Client: The target is a STAS domain-containing protein from Clostridium.

Its sequence is: MKKHEINLDKGKKELGVKVWGMYEEKDAKSFIEEFQKTASAIQPSEYTLSFDCKELKVSTRDMVPMLEGCFKMYKDLNFNKVIINAGNNATLKMQFTRIARNAGLDAKIM

The starting nanobody is: EVQLVESGGGVVQPGGSLRLSCAASGFTIGDFIMSWVRQAPGKGPEWVSYILGLLGRTRYADSVKGRFTISRDNSKNTLYLQMNSLRPEDTALYYCAKPLFPGENGDYDLSSQGTLVTVSS

Modelled complex:
Amino acid sequence: MKKHEINLDKGKKELGVKVWGMYEEKDAKSFIEEFQKTASAIQPSEYTLSFDCKELKVSTRDMVPMLEGCFKMYKDLNFNKVIINAGNNATLKMQFTRIARNAGLDAKIM
Amino acid sequence: EVQLVESGGGVVQPGGSLRLSCAASGFTIGDFIMSWVRQAPGKGPEWVSYILGLLGRTRYADSVKGRFTISRDNSKNTLYLQMNSLRPEDTALYYCAKPLFPGENGDYDLSSQGTLVTVSS
Repeated sequence: MKKHEINLDKGKKELGVKVWGMYEEKDAKSFIEEFQKTASAIQPSEYTLSFDCKELKVSTRDMVPMLEGCFKMYKDLNFNKVIINAGNNATLKMQFTRIARNAGLDAKIM
Repeated sequence: EVQLVESGGGVVQPGGSLRLSCAASGFTIGDFIMSWVRQAPGKGPEWVSYILGLLGRTRYADSVKGRFTISRDNSKNTLYLQMNSLRPEDTALYYCAKPLFPGENGDYDLSSQGTLVTVSS
């Protein structure tokens, strides 16, 4: 049961990601594999990475290391811009802001 | 069936060179992070290097930076580690891995069994 969508728009130089629900380890692994596969086909420094997280639940304590690992991966790929839309979820925004800071990821979190 | 098989280990004098190979089957290595990891006798695993994506961004542990080079040949689905200026402290079991994340504390999705590299006079 998939909890993400990844859409690559080479014309606009955008890699769009929508994620939703409550993530367990298996969901994160599935996302990471598809994301790496998609990113492998482009030069990320030319692309905007945008996340639609409006339907995503706050990560449990056990999942925080995997989320931080993901943010470190985004930093290492050196995207031109990273945008994360957490919608009206203030707790999720706080979680993302802390994790982005720990990972050294320069992202606009909305 | 998904598999990683490494080769190229052996005994070499300090200052010498070796090239390790890691052949992958069941998946395309160019699509994923691929890492080399080593484990010295009596010690825990130590991350050595990774290569990420088709564009081949690389990272190295400080202990091997400037001496080791990770690379791959996507047509042969094979990962390589070129080890130059080898030191006795590089003696370890070396294995390749397909981790979930780059870096030192990777949760490995798949790893090879390892090939022994011994650096001694």

Consultant: Every structure and binding outcome we discuss is a model's prediction, not a measurement.

Client: The first design changes the nanobody's leucine 54 to lysine. That leucine rests against the target's Ser40. What happens?

Consultant: By the model, binding is about as likely as before, so the parent sequence stays. Lys54 makes a backbone-to-backbone hydrogen bond with Ser40, which needs no particular side chain.

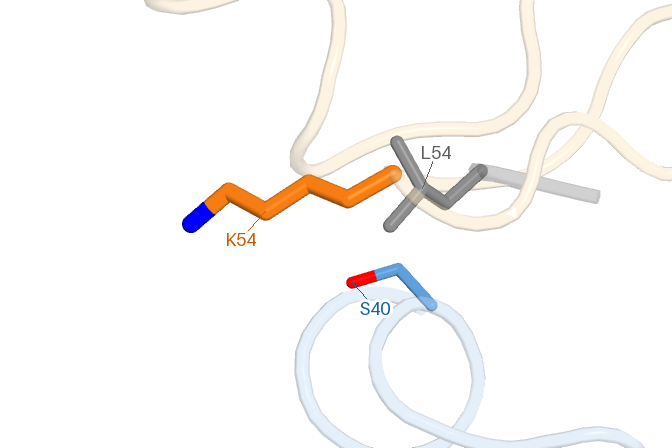
Leucine 54 to lysine beside Ser40, with the old side chain gray, the new one orange and the target blue. Dashes in these pictures mark polar contacts in a single prediction; the description keeps to bonds found in a majority of the models.

Client: What about tyrosine 50 to glutamine with leucine 55 to tyrosine? Tyr50 hydrogen-bonds to the target's Asp76, and Leu55 touches its loop residue Gln43.

Consultant: The predicted chance of binding is essentially unchanged, and neither mutation is kept. Gln50 has no lasting contact, while Tyr55 reaches the target's Ile42 as well as Gln43. The nanobody's Leu54 gains a backbone hydrogen bond to Ser40, and its Leu100 meets the target's Ile32. Gains and losses may cancel.

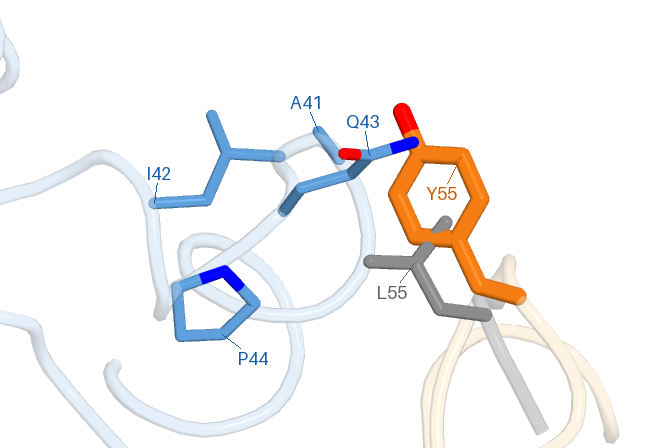
Leucine 55 to tyrosine, with target residues Ala41, Ile42, Gln43 and Pro44.

Client: And aspartate 109 to histidine? The aspartate lies near Glu33 on a target helix.

Consultant: This design is more likely to bind, by the model, and becomes the parent sequence. His109 only grazes Glu33, so the benefit probably comes from ending the repulsion between two negative charges. Elsewhere, Leu54 gains the backbone bond to Ser40 and Phe101 reaches the target's Met73, while Arg57 eases off the target's Leu77.

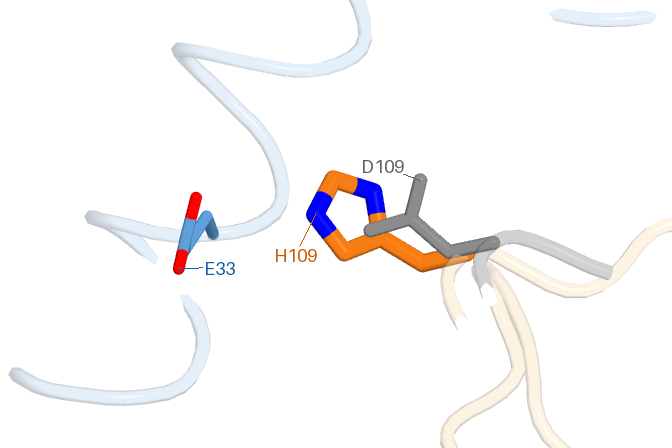
Aspartate 109 to histidine, beside the target's Glu33.

Client: The nanobody's Leu52 leans on the target's Leu77. How does leucine 52 to serine fare?

Consultant: The model finds it far less likely to bind than the parent sequence and cannot place it reliably. A small, polar serine presumably leaves the greasy Leu77 uncovered.

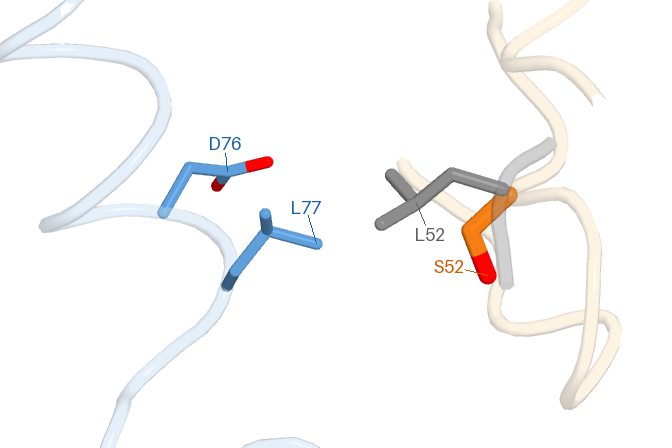
Leucine 52 to serine, overlaid on the parent's pose near the target's Asp76 and Leu77.

Client: Suppose we combine phenylalanine 32 to arginine with leucine 100 to aspartate. Phe32 touches the target's Glu33. Leu100 lies against its Lys29 and Met66, with a backbone hydrogen bond to Gln36.

Consultant: Binding becomes far less likely in the prediction, with no trustworthy arrangement of the complex. The new charges look complementary to Glu33 and Lys29, but may be poor substitutes for nonpolar packing. Either mutation could be responsible.

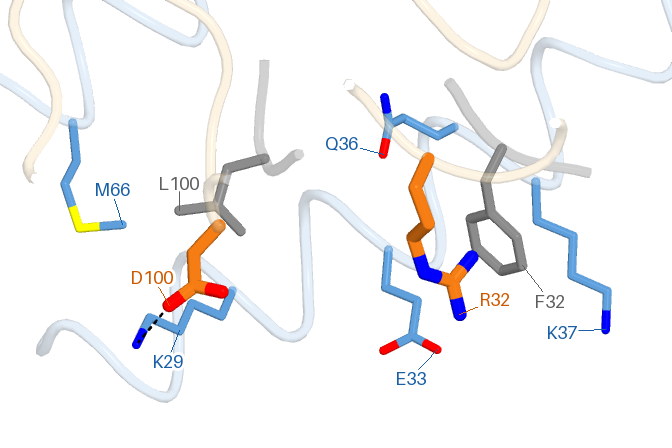
Leucine 100 to aspartate and phenylalanine 32 to arginine, with target residues Lys29, Glu33, Gln36, Lys37 and Met66.

Client: How about leucine 55 to glycine plus arginine 57 to threonine? Leu55 contacts Gln43, while Arg57 just brushes the target's Asp76, Leu77 and Asn78.

Consultant: That design is much less likely to bind, by the model, and its placement is uncertain. Glycine may loosen the nanobody's loop, and threonine removes a positive charge near Asp76, but their effects cannot be separated.

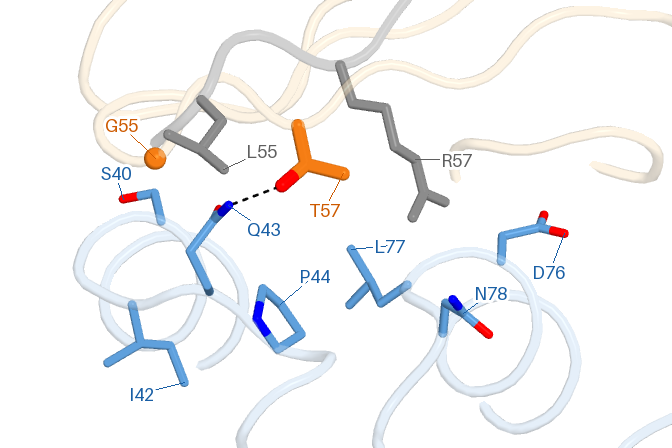
Arginine 57 to threonine and leucine 55 to glycine, with target residues including Gln43, Asp76, Leu77 and Asn78.

Client: The nanobody's Gly30 hardly reaches the target's Ser40. What does glycine 30 to tyrosine do?

Consultant: It makes binding far less likely, according to the model, which gives no dependable complex. So faint a contact doesn't explain this. Perhaps the loop needs glycine's flexibility or has no room for a ring.

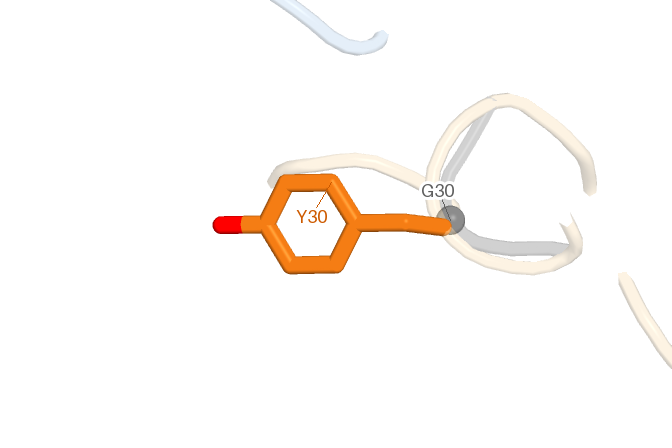
Glycine 30 to tyrosine, overlaid on the parent's pose, with no target residue near enough to draw.

Client: Take phenylalanine 101 to asparagine. The ring sits among the target's Ile32, Met66, Gly69, Cys70 and Met73.

Consultant: The modelled likelihood of binding drops steeply, and no convincing pose emerges. Those helical residues form a hydrophobic pocket, which a smaller, polar amide probably fills poorly.

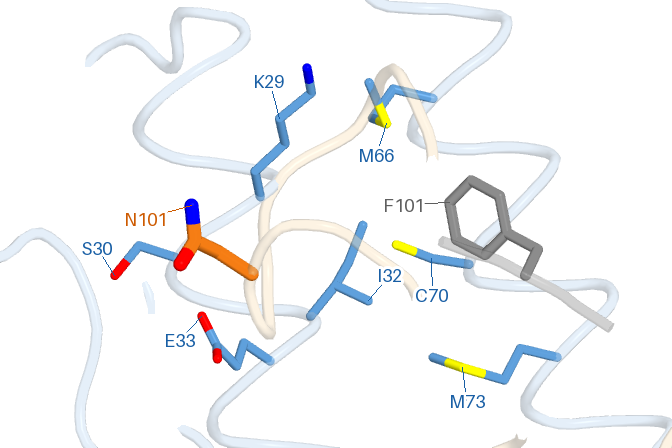
Phenylalanine 101 to asparagine, overlaid on the parent's pose, with target residues including Ile32, Met66, Cys70 and Met73.

Client: And aspartate 31 to asparagine? Asp31 lies against the target's Lys37.

Consultant: By the model, this design is far less likely to bind, and its contacts cannot be read with confidence. Asparagine has nearly the same shape but no charge, which suggests that attraction to the positive lysine matters.

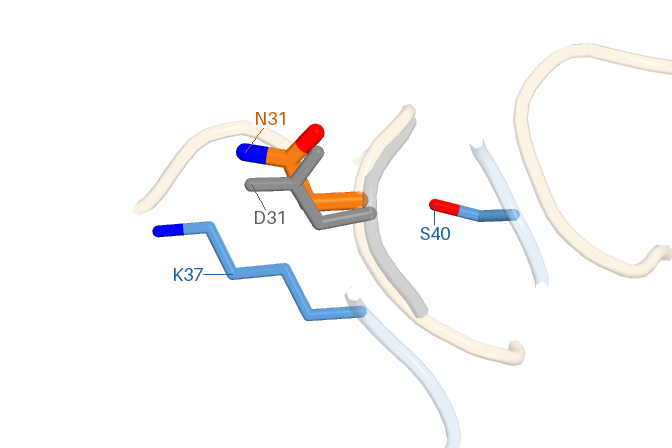
Aspartate 31 to asparagine, with the target's Lys37 and Ser40.

Client: What comes of phenylalanine 32 to tyrosine with arginine 57 to threonine? Phe32 rests on Glu33, and Arg57 skims the target from Asp76 to Asn78.

Consultant: Predicted binding is much less likely, again without a reliable structure. Thr57 now features in two poor results, which casts suspicion on it, but it is alone in neither, and tyrosine's added hydroxyl could also interfere.

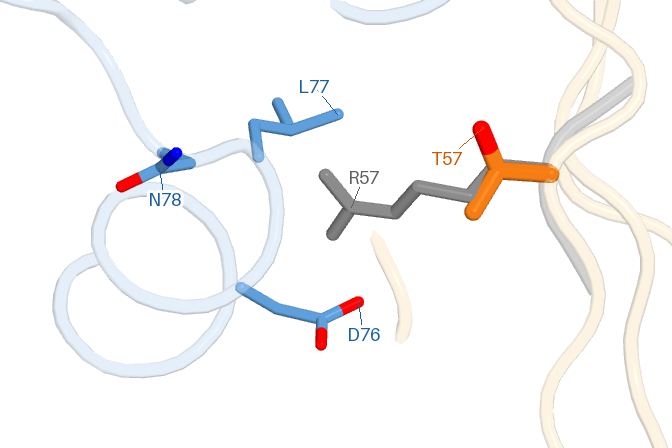
Arginine 57 to threonine, overlaid on the parent's pose beside the target's Asp76, Leu77 and Asn78.

Client: Consider leucine 100 to isoleucine. The leucine touches Lys29 and Met66, and its backbone bonds to Gln36.

Consultant: The model rates it far less likely to bind and settles on no clear placement. Isoleucine is just as greasy but branches closer to the backbone, so shape seems to matter here.

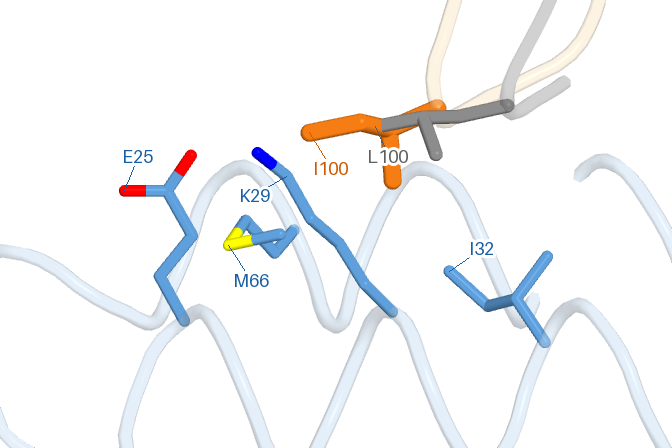
Leucine 100 to isoleucine, with target residues Glu25, Lys29, Ile32 and Met66.

Client: What about leucine 52 to phenylalanine, where the leucine contacts Leu77?

Consultant: It is far more likely to bind, by the model, so Phe52 joins His109 in the parent sequence. The ring keeps Leu77 and also reaches the target's Gln36, Ala39 and Ser40. It appears to span a gap between two helices that leucine only partly fills.

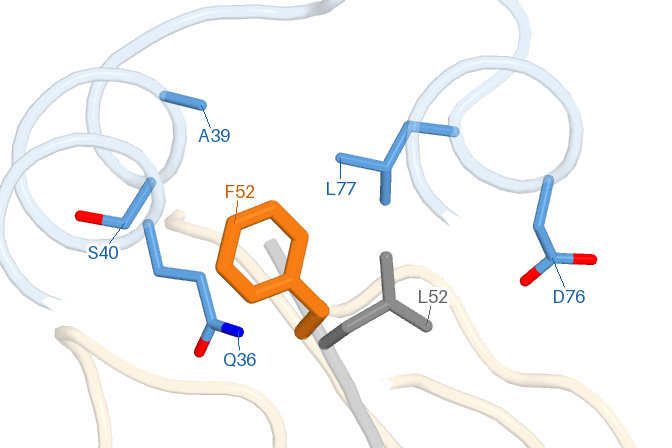
Leucine 52 to phenylalanine, with target residues Gln36, Ala39, Ser40, Asp76 and Leu77.

Client: With that ring against Gln36, Ala39, Ser40 and Leu77, what does phenylalanine 52 to isoleucine do?

Consultant: Compared with the new parent sequence, modelled binding is far less likely. Ile52 retains only Leu77, and Phe101 loses Met73. Being hydrophobic is apparently not enough without the ring's reach.

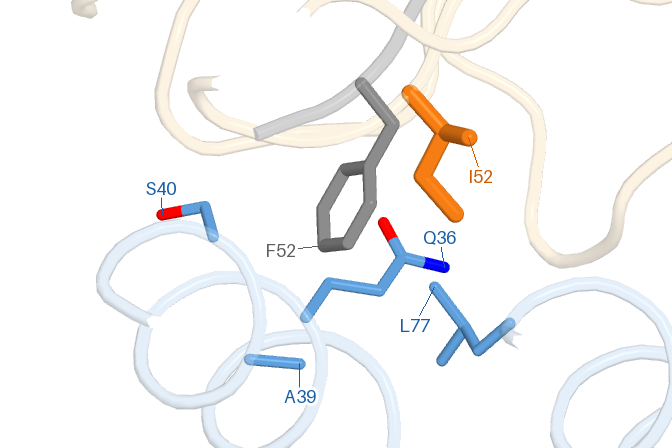
Phenylalanine 52 to isoleucine, with target residues Gln36, Ala39, Ser40 and Leu77.

Client: How does leucine 54 to isoleucine fare alongside leucine 55 to arginine? Leu54 has its backbone bond to Ser40 and touches the target's Ala41, while Leu55 meets Gln43.

Consultant: The model considers this design more likely to bind, and both mutations enter the parent sequence. The new residues keep the same contacts, so those don't explain the gain. Arginine may suit the polar surroundings, including the target's nearby Glu46, but neither mutation can take the credit alone.

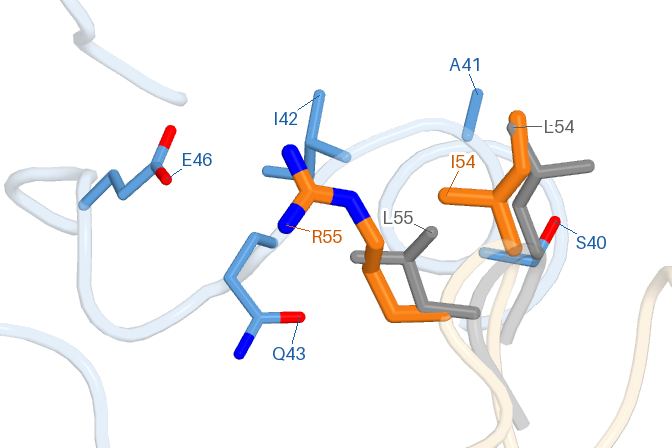
Leucine 54 to isoleucine and leucine 55 to arginine, with target residues Ser40, Ala41, Ile42, Gln43 and Glu46.

Client: What does phenylalanine 101 to threonine do? The ring occupies the target's pocket of Ile32, Met66, Gly69, Cys70 and Met73.

Consultant: The predicted chance of binding falls sharply, and the nanobody finds no dependable position. Like asparagine, threonine is probably too small and too polar for that pocket.

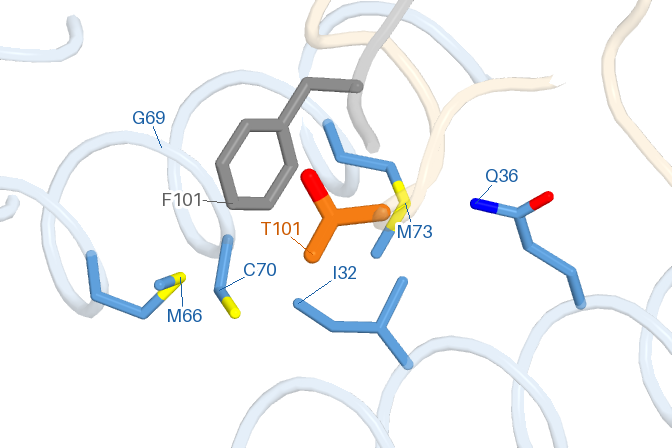
Phenylalanine 101 to threonine, overlaid on the parent's pose, with target residues Ile32, Gln36, Met66, Gly69, Cys70 and Met73.

Client: And isoleucine 33 to leucine with phenylalanine 52 to isoleucine? The nanobody's Ile33 touches Gln36 and Met73, and its backbone bonds to Gln36. Phe52 bridges Gln36, Ala39, Ser40 and Leu77.

Consultant: Together they leave the design far less likely to bind, by the model. Leu33 keeps only the backbone bond, Ile52 touches just Met73 and Leu77, and Phe101 loses Met73. New hydrogen bonds from Asp31 to the target's Ser40 and from Arg55 to its Gln43 seem unable to make up for the lost packing. Ile52 is already costly alone, so Leu33's share is unclear.

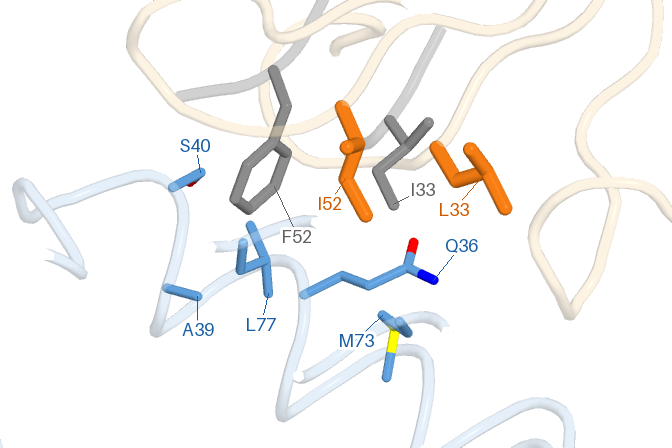
Phenylalanine 52 to isoleucine and isoleucine 33 to leucine, with target residues Gln36, Ala39, Ser40, Met73 and Leu77.

Client: How about arginine 55 to valine with phenylalanine 101 to asparagine? Arg55 rests on Gln43, and Phe101 sits among Ile32, Met66, Gly69, Cys70 and Met73.

Consultant: By the model, binding is far less likely. Neither new residue holds a lasting contact, and the nanobody shifts on the target. Asp31 loses a backbone hydrogen bond with Lys37, and Leu100 leaves Ile32 and Met66. Asn101's earlier result suggests that it could account for this without any effect from valine.

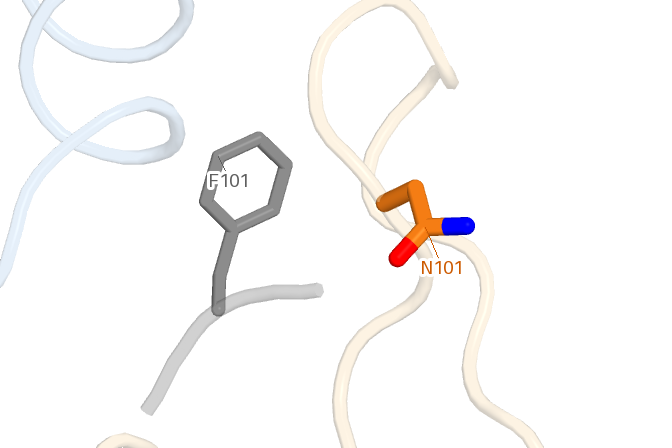
Phenylalanine 101 to asparagine, with the parent overlaid on the new pose and no target residue near enough to draw.

Client: Which design comes out best overall?

Consultant: The one combining leucine 52 to phenylalanine, leucine 54 to isoleucine, leucine 55 to arginine and aspartate 109 to histidine. The model finds it far more likely to bind than the starting nanobody and is confident of its interface.

Its sequence is: EVQLVESGGGVVQPGGSLRLSCAASGFTIGDFIMSWVRQAPGKGPEWVSYIFGIRGRTRYADSVKGRFTISRDNSKNTLYLQMNSLRPEDTALYYCAKPLFPGENGDYHLSSQGTLVTVSS

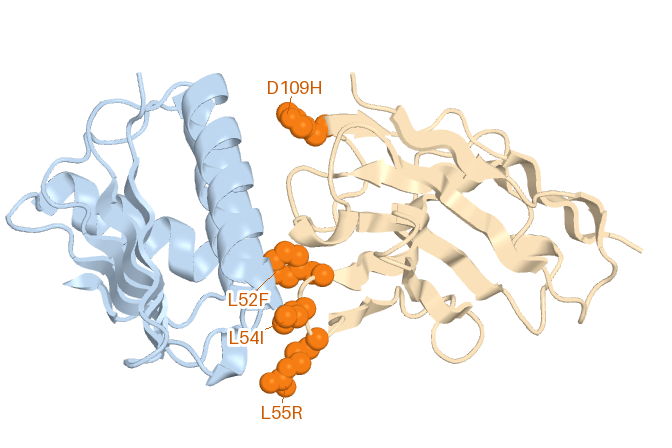
The whole final complex, with the target pale blue, the nanobody pale orange and the side chains that differ from the start as orange spheres.

Client: So what does this target want from a binder?

Consultant: The predictions favor two aromatic anchors: Phe101 in the pocket around the target's Ile32, Met66 and Met73, and Phe52 reaching from its Leu77 to Gln36, Ala39 and Ser40. Leu100 and Ile33 add nonpolar packing, and both bond to Gln36 through their backbones.

Around that core, they favor complementary charge: Asp31 by the target's Lys37, and histidine over aspartate at 109, near its Glu33. The nanobody's Lys98 and Arg59 form salt bridges with Glu33 and Asp76 respectively, though no design tests them. Ile54 and Arg55 are favored as a pair, and keeping Arg57 looks prudent.

The predictions argue against smaller or polar side chains at 52 and 101, a bulky replacement for Gly30, and even mild-looking changes such as asparagine at 31 or isoleucine at 100.